# Interface substitutions in a minibinder against a PqqD family chaperone

The target is a lasso peptide biosynthesis PqqD family chaperone from Micromonosporaceae.

Target sequence: MTLRLHDDIVLNETEYGAVLLNQRRGTYWQLNPTGTAIIKAMLENDDVEATAKVLAERFDVDFERACQDVRSLVAEMQAAGAFR

Starting minibinder sequence: SAGRNFQELEELADEIEEVEATDPEGVWRVVQRLGELGPLSRREARYLLEFLKAFEELVRAEEEDPELARRFNEKKEALARELRKVAREKRAQQ

This is the structural model for those sequences.
């Protein structure tokens, strides 16, 4: 099963993070580099552990904390209607 | 009270016109402030996306590219102009 952005949502990535804009509602999230990495990886593989491993190495954080951060961000964005 | 204030929109438009692509933190800051004043109209959202795309293309360029720099400034000015238009409409409603 693959995680997908809602059809109204556009992801625009920059060097400093990403913007997820709901084009219909005119609202958006800004994600810092960590959050951007989480969302991109989860959209590609929907794999919390694989994503957490990349985060733990890239951002020098504990693996279990990285898992928690991945789950928390996805849950927050799901509750806000970011996914299909 | 949490709605869009015409004075804040005018101030943000001024800030947007002053940002440089060589100051990515400044670009990110004005994008953050715009979101805090949201929600955006469809026109504002389109201008924001075009501005962000122009910024990303310019930053990712490996060499200086005068056309990308010109496009960044064009989209920056277009976004600022739209914000000022919205501010004028808000002011007229008072």
């Amino acid at each position: 099963m693959t995680l997908r952005l809602h059809d109204d949502i556009v992801l625009n990535e920059t060097e400093y993070g990403a913007v997820l804009l709901n084009q219909r509602r005119g609202t958006y999230w800004q994600l810092n580099p960590t959050g951007t990495a989480i969302i991109k990886a989860m959209l590609e593989n929907d794999d919390v552990e694989a994503t957490a491993k990349v985060l733990a190495e890239r951002f020098d954080v504990d693996f279990e904390r990285a898992c928690q951060d991945v789950r928390s961000l996805v849950a927050e964005m799901q509750a806000a209607g970011a996914f299909r | 009270s949490a709605g869009r204030n015409f004075q804040e929109l005018e101030e943000l438009a001024d800030e947007i016109e002053e940002v440089e692509a060589t100051d990515p933190e400044g670009v990110w800051r004005v994008v953050q402030r715009l979101g805090e004043l949201g929600p955006l109209s469809r026109r504002e959202a389109r201008y924001l996306l075009e501005f962000l795309k122009a910024f990303e293309e310019l930053v990712r360029a490996e060499e200086e590219d005068p056309e990308l720099a010109r496009r960044f400034n064009e989209k920056k000015e277009a976004l600022a102009r739209e914000l000022r238009k919205v501010a004028r409409e808000k002011r007229a409603q008072q």

Every structure and every effect on binding described here is predicted by computation rather than measured.

Round 1. Leu34Pro, in the binder's second helix, is predicted to be severely damaging. Leu34 only grazes target Tyr28, yet the variant cannot be placed reliably on the target. Proline lacks a backbone amide hydrogen and probably distorts this interface helix. The starting design remains the current lead.

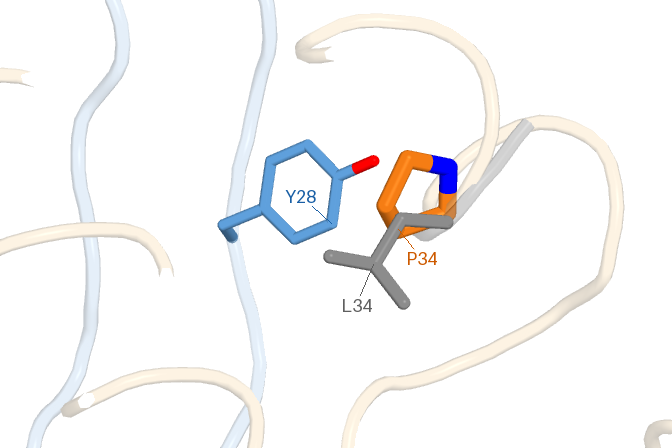
Leu34Pro beside target Tyr28, with the old side chain in gray, the new one in orange and the target in blue. Throughout, dashed lines are the polar contacts of just the one model drawn; the text follows the consensus of the predictions, so the two can differ.

Round 2. With Gln32Leu, also in the second helix, the modelled interface deteriorates sharply. Gln32 hydrogen-bonds through its backbone to target Gln30, whereas the variant has no dependable binding mode. Leucine offers the same backbone groups, so this contact does not explain the loss.

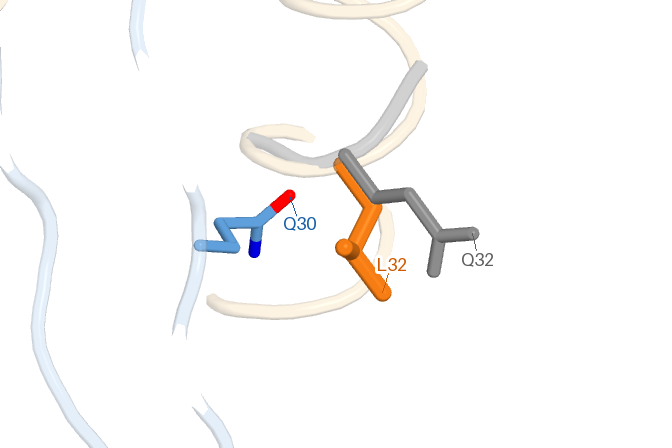
Gln32Leu near target Gln30, with the variant superimposed on the earlier design's pose.

Round 3. Ala45Lys and Glu56Asp, both in the third helix, are together predicted to be highly damaging. Ala45 rests against target Leu21 and Glu56 against target Thr14, but the variant yields no convincing complex. Lysine may crowd its site, or aspartate may be too short; the effects cannot be separated.

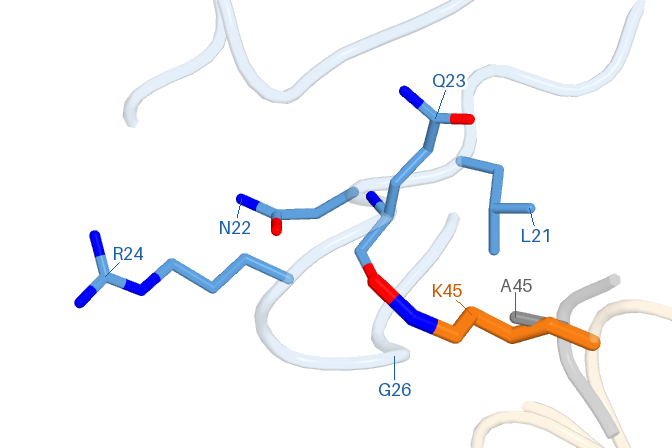
Ala45Lys among target Leu21, Asn22, Gln23, Arg24 and Gly26.

Round 4. Val31Leu, in the second helix, is predicted to be advantageous and enters the current lead. Leucine keeps the backbone hydrogen bond to target Tyr28 but gives up valine's packing against target Tyr28 and Gln30. Elsewhere, binder Leu48 gains contact with target Leu21, and binder Glu56 a hydrogen bond to target Asn12. The benefit may therefore be indirect, arising from a better-seated third helix.

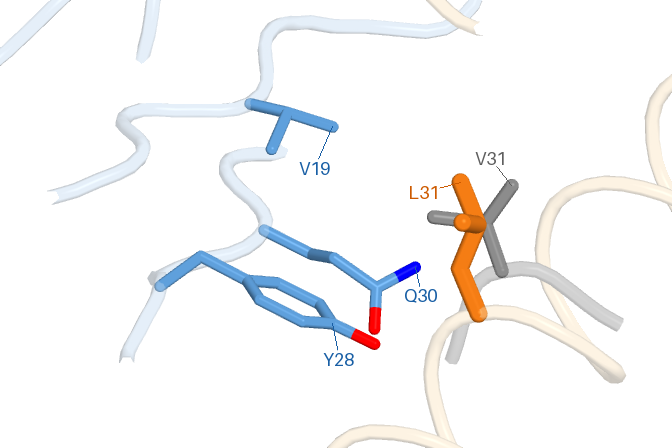
Val31Leu with target Val19, Tyr28 and Gln30.

Round 5. Leu31Ile makes the modelled interface deteriorate, so leucine stays. Isoleucine retains the backbone hydrogen bond and restores valine's contacts with target Tyr28 and Gln30, while binder Leu48 loses target Leu21. Isoleucine and valine both branch at the beta carbon, a shape that may hinder packing by the neighbouring helix.

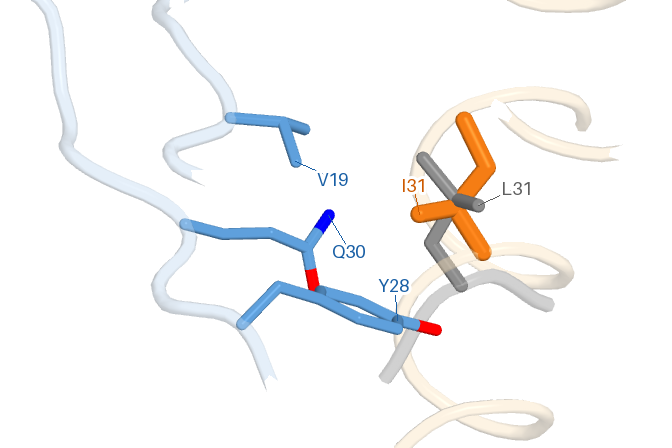
Leu31Ile with target Val19, Tyr28 and Gln30.

Round 6. Leu52Thr, in the third helix, is predicted to be severely damaging. Leu52 lies against Asn12 and Val19 on the target's strands, and with threonine no reliable complex emerges. A shorter, more polar side chain probably covers that nonpolar valine poorly.

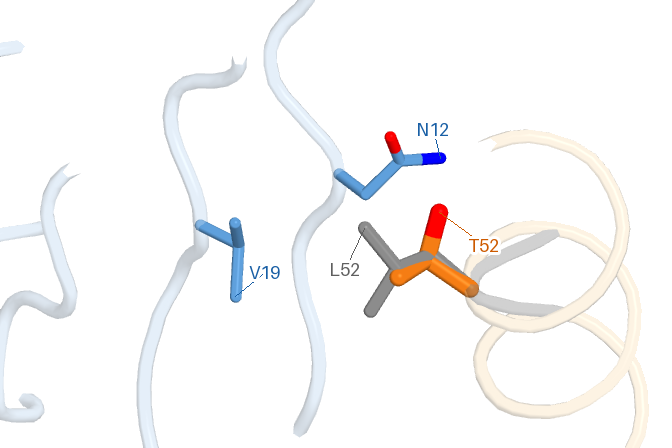
Leu52Thr near target Asn12 and Val19, with the variant overlaid on the earlier design's pose.

Round 7. With Val59Ser, further along the third helix, the modelled interface improves, and the substitution is carried forward. Valine presses against target Glu15, whereas serine only brushes target Thr14 and Glu15. A small hydroxyl-bearing side chain may suit the surroundings of this charged loop residue better than a branched hydrocarbon does.

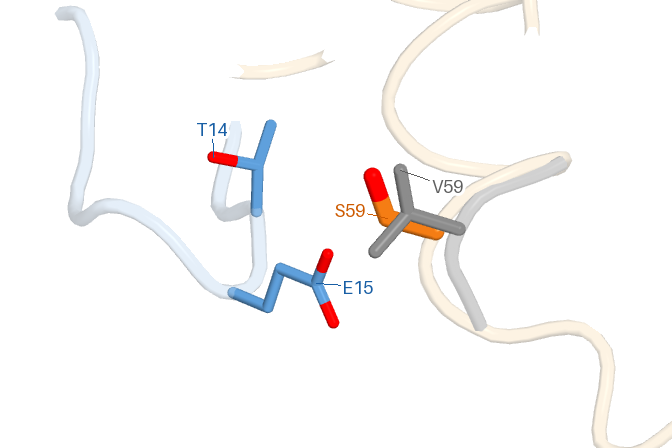
Val59Ser beside target Thr14 and Glu15.

Round 8. Leu49His and Phe55Leu, in the third helix, are jointly predicted to be advantageous, and both join the current lead. Leu49 touches target Val10 and Leu21; histidine keeps the first contact and trades the second for packing and a hydrogen bond with target Gln23. Binder position 55 meets target Thr14 with either side chain. Binder Pro24 also gains target Glu15, and binder Trp28 gains target Leu31. The hydrogen bond may help, but neither substitution can be credited alone.

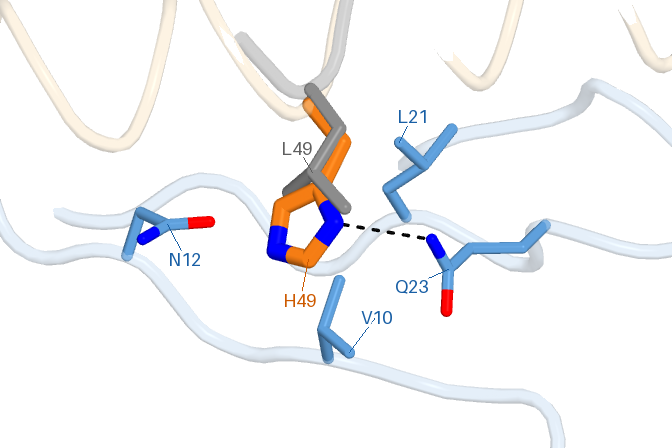
Leu49His with target Val10, Asn12, Leu21 and Gln23.

Round 9. Gln32Tyr is predicted to be tolerated, leaving the current lead in place. The backbone hydrogen bond to target Gln30 persists, although binder Glu25 loses its hydrogen bond to target Tyr16. The glutamine side chain thus appears replaceable.

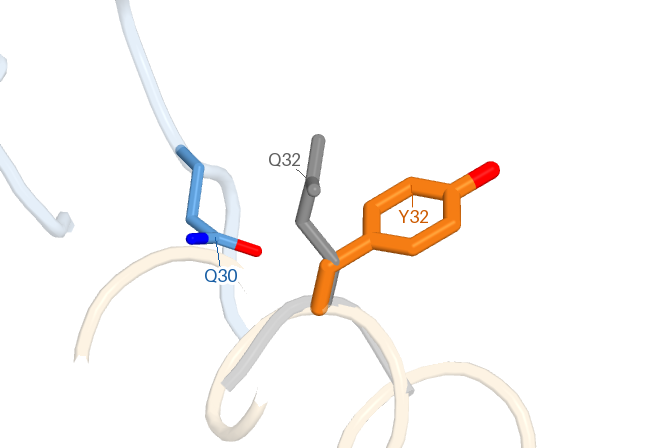
Gln32Tyr beside target Gln30.

Round 10. Trp28Phe, in the second helix, leaves the modelled interface about as favorable as before and is not adopted. Tryptophan spans target Tyr16, Gly17, Ala18, Val19, Gln30 and Leu31; the smaller phenylalanine keeps only Tyr16 and Gln30, including the backbone hydrogen bond to the latter. Binder Glu25 and Gln32 also lose their contacts. A new salt bridge between binder Arg60 and target Glu13 may compensate, although binder Glu56 now brings a like charge close to that glutamate.

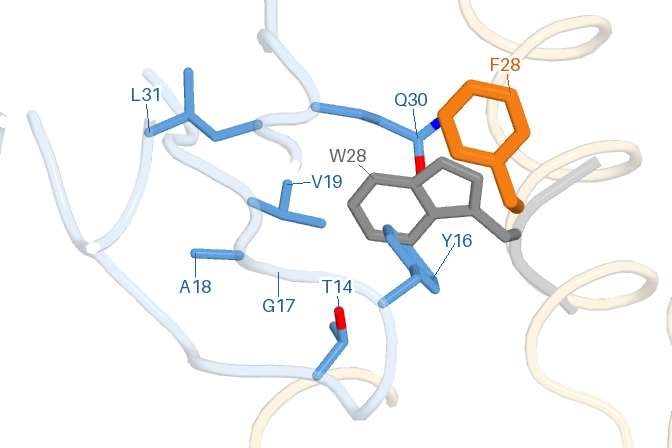
Trp28Phe with target Thr14, Tyr16, Gly17, Ala18, Val19, Gln30 and Leu31.

Round 11. Under Leu31Asn the modelled interface deteriorates greatly. Binder Leu31 makes a backbone hydrogen bond to target Tyr28, but the variant finds no credible docked arrangement. Asparagine is not far from leucine in shape, which suggests that a polar amide is costly near target Val19 and Tyr28.

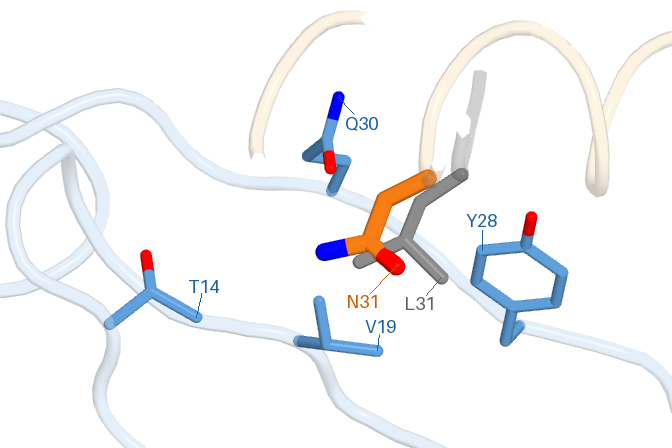
Leu31Asn with target Thr14, Val19, Tyr28 and Gln30.

Round 12. Gln32Phe is predicted to be tolerated but is not retained. The backbone hydrogen bond to target Gln30 survives, while binder Trp28 loses target Leu31. Since two aromatic residues are accepted here, hydrophobicity alone seems unable to account for the effect of leucine in round 2.

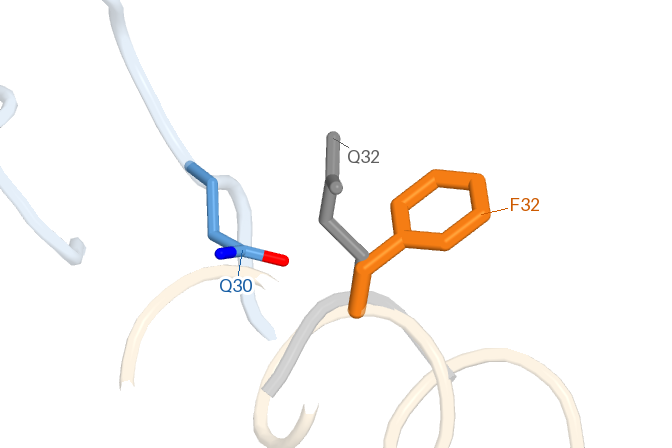
Gln32Phe beside target Gln30.

Round 13. Leu31Phe is predicted to be damaging. Phenylalanine preserves the backbone hydrogen bond to target Tyr28 and adds packing against target Val19 and Gln30. However, binder Trp28 loses target Val19, and binder Glu25 its hydrogen bond to target Tyr16. The bulkier ring seems to make its contacts at its neighbours' expense.

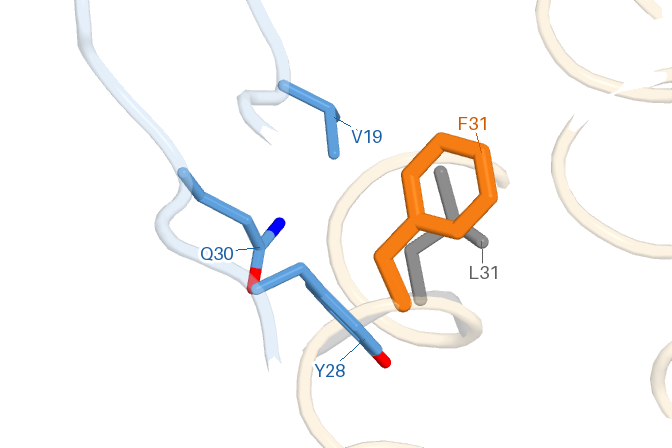
Leu31Phe with target Val19, Tyr28 and Gln30.

Round 14. With Glu56Phe the modelled interface deteriorates. Glutamate hydrogen-bonds to target Asn12 and the backbone of target Glu13, whereas phenylalanine merely lies against target Glu13 and Thr14. Binder His49 shifts its hydrogen bond from target Gln23 to Asn12, and binder Trp28 loses target Gly17 and Val19. This strand probably prefers a hydrogen-bond acceptor to a nonpolar ring.

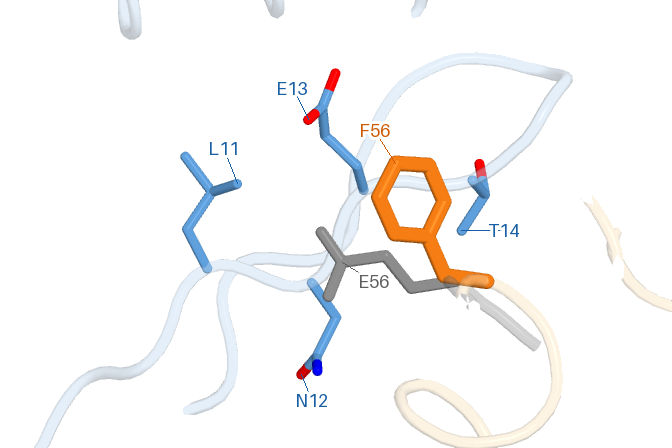
Glu56Phe along target Leu11, Asn12, Glu13 and Thr14.

Round 15. His49Ala with Glu57Ala, both in the third helix, is predicted to be tolerated, and the current lead stands. Ala49 still touches target Gln23 but lacks histidine's hydrogen bond to it and the contact with target Val10. Binder position 57 has no lasting target contact in either form. The histidine's hydrogen bond therefore looks dispensable, at least in this pairing.

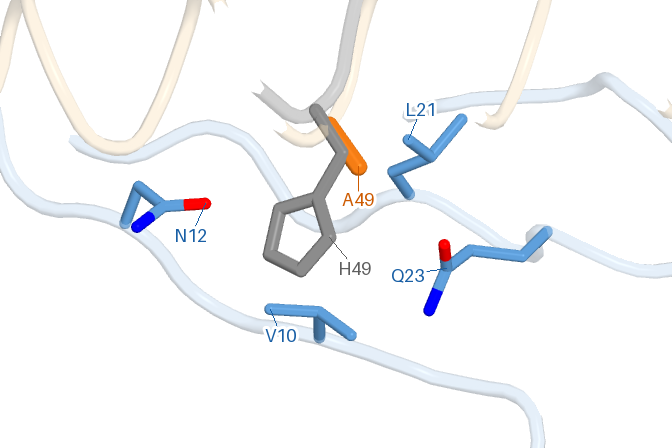
His49Ala with target Val10, Asn12, Leu21 and Gln23.

Round 16. Leu31Gln is predicted to be severely damaging. Glutamine keeps the backbone hydrogen bond to target Tyr28 and reaches target Val19, which binder Trp28 no longer touches. Hydrogen bonds from binder Glu25 to target Tyr16 and from binder Gly35 to target Tyr28 disappear. New contacts of binder Trp28 with target Asn32 and binder Leu34 with target Tyr28 do not offset this. As with asparagine, polarity appears to be the problem.

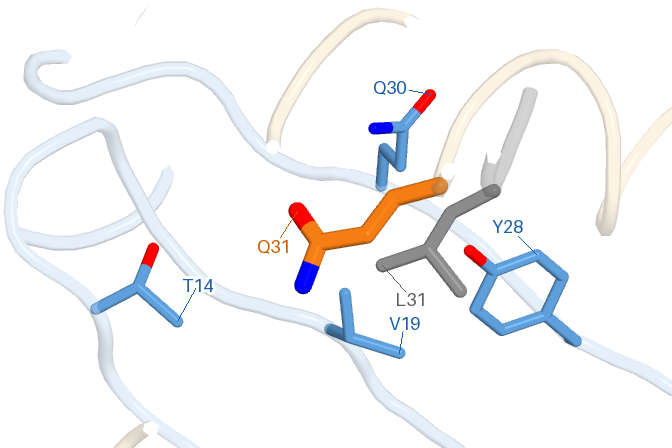
Leu31Gln with target Thr14, Val19, Tyr28 and Gln30.

Round 17. When Gln32His and Leu52Asn are combined, the modelled interface deteriorates sharply. In the current lead, the Gln32 backbone bonds to target Gln30 and Leu52 covers target Asn12, Val19 and Leu21; the variant cannot be positioned with confidence. A penalty for polarity at position 52 would agree with round 6, but histidine may also contribute.

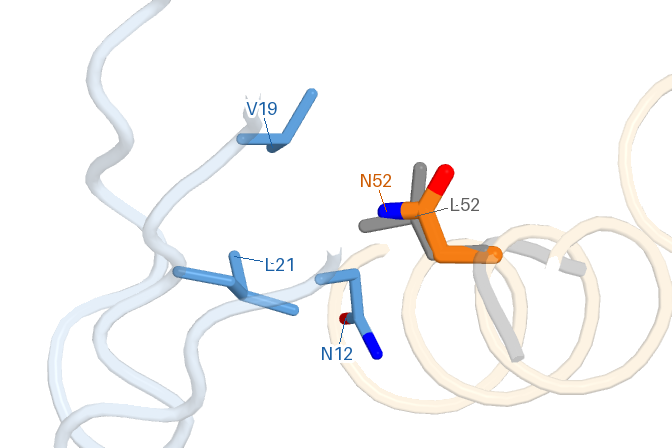
Leu52Asn with target Asn12, Val19 and Leu21.

Round 18. Glu25Leu, in the second helix, is predicted to be tolerated and does not displace the current lead. Leucine still leans on target Tyr16 but cannot reproduce glutamate's hydrogen bond. Binder Trp28 loses target Val19, binder Ser59 loses target Thr14, and binder Glu56 approaches the like-charged target Glu13. The contacts do not reveal why these changes cost so little.

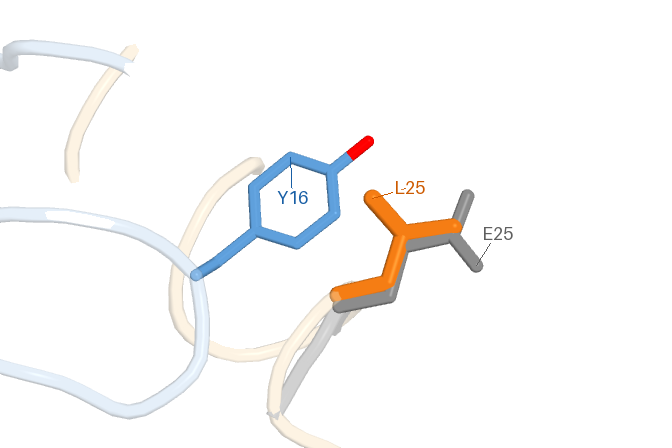
Glu25Leu beside target Tyr16.

The best design overall emerges in round 8 and carries Val31Leu, Leu49His, Phe55Leu and Val59Ser. Its interface is confidently modelled and is predicted to be far better than that of the starting design.

Final sequence: SAGRNFQELEELADEIEEVEATDPEGVWRVLQRLGELGPLSRREARYLHEFLKALEELSRAEEEDPELARRFNEKKEALARELRKVAREKRAQQ

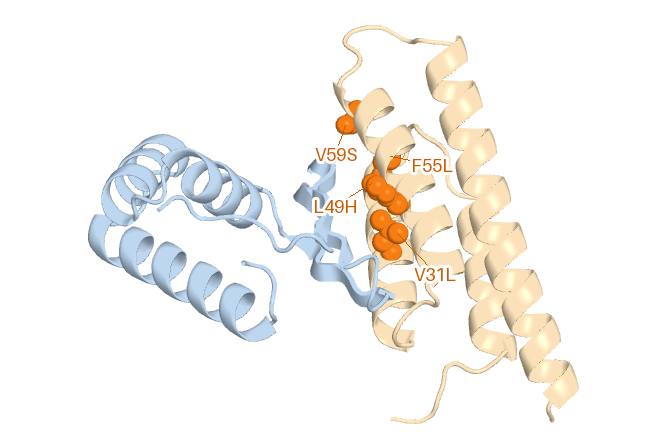
The final complex, with the target in pale blue, the binder in pale orange and the side chains that differ from the start as orange spheres.

The predictions favor a binder that lays two helices across the target's strands. Binder Trp28, Leu48 and Leu52 cover a nonpolar patch around target Val19, Leu21 and Tyr28, while the backbone at binder positions 28, 31, 32, 35 and 40 hydrogen-bonds to target Gly26, Tyr28 and Gln30. Leucine is preferred at binder positions 31 and 52, and either tryptophan or phenylalanine serves at 28. Along target Asn12 to Glu15, the models favor polar partners: a hydrogen-bonding glutamate at binder position 56 and a small serine at 59. Binder His49 and Leu55 are favored as a pair, though 49, like 25, appears to allow some variation. In the binder, the predictions argue against polar residues at 31 or 52, beta-branched or aromatic residues at 31, leucine at 32, proline at 34 and phenylalanine at 56.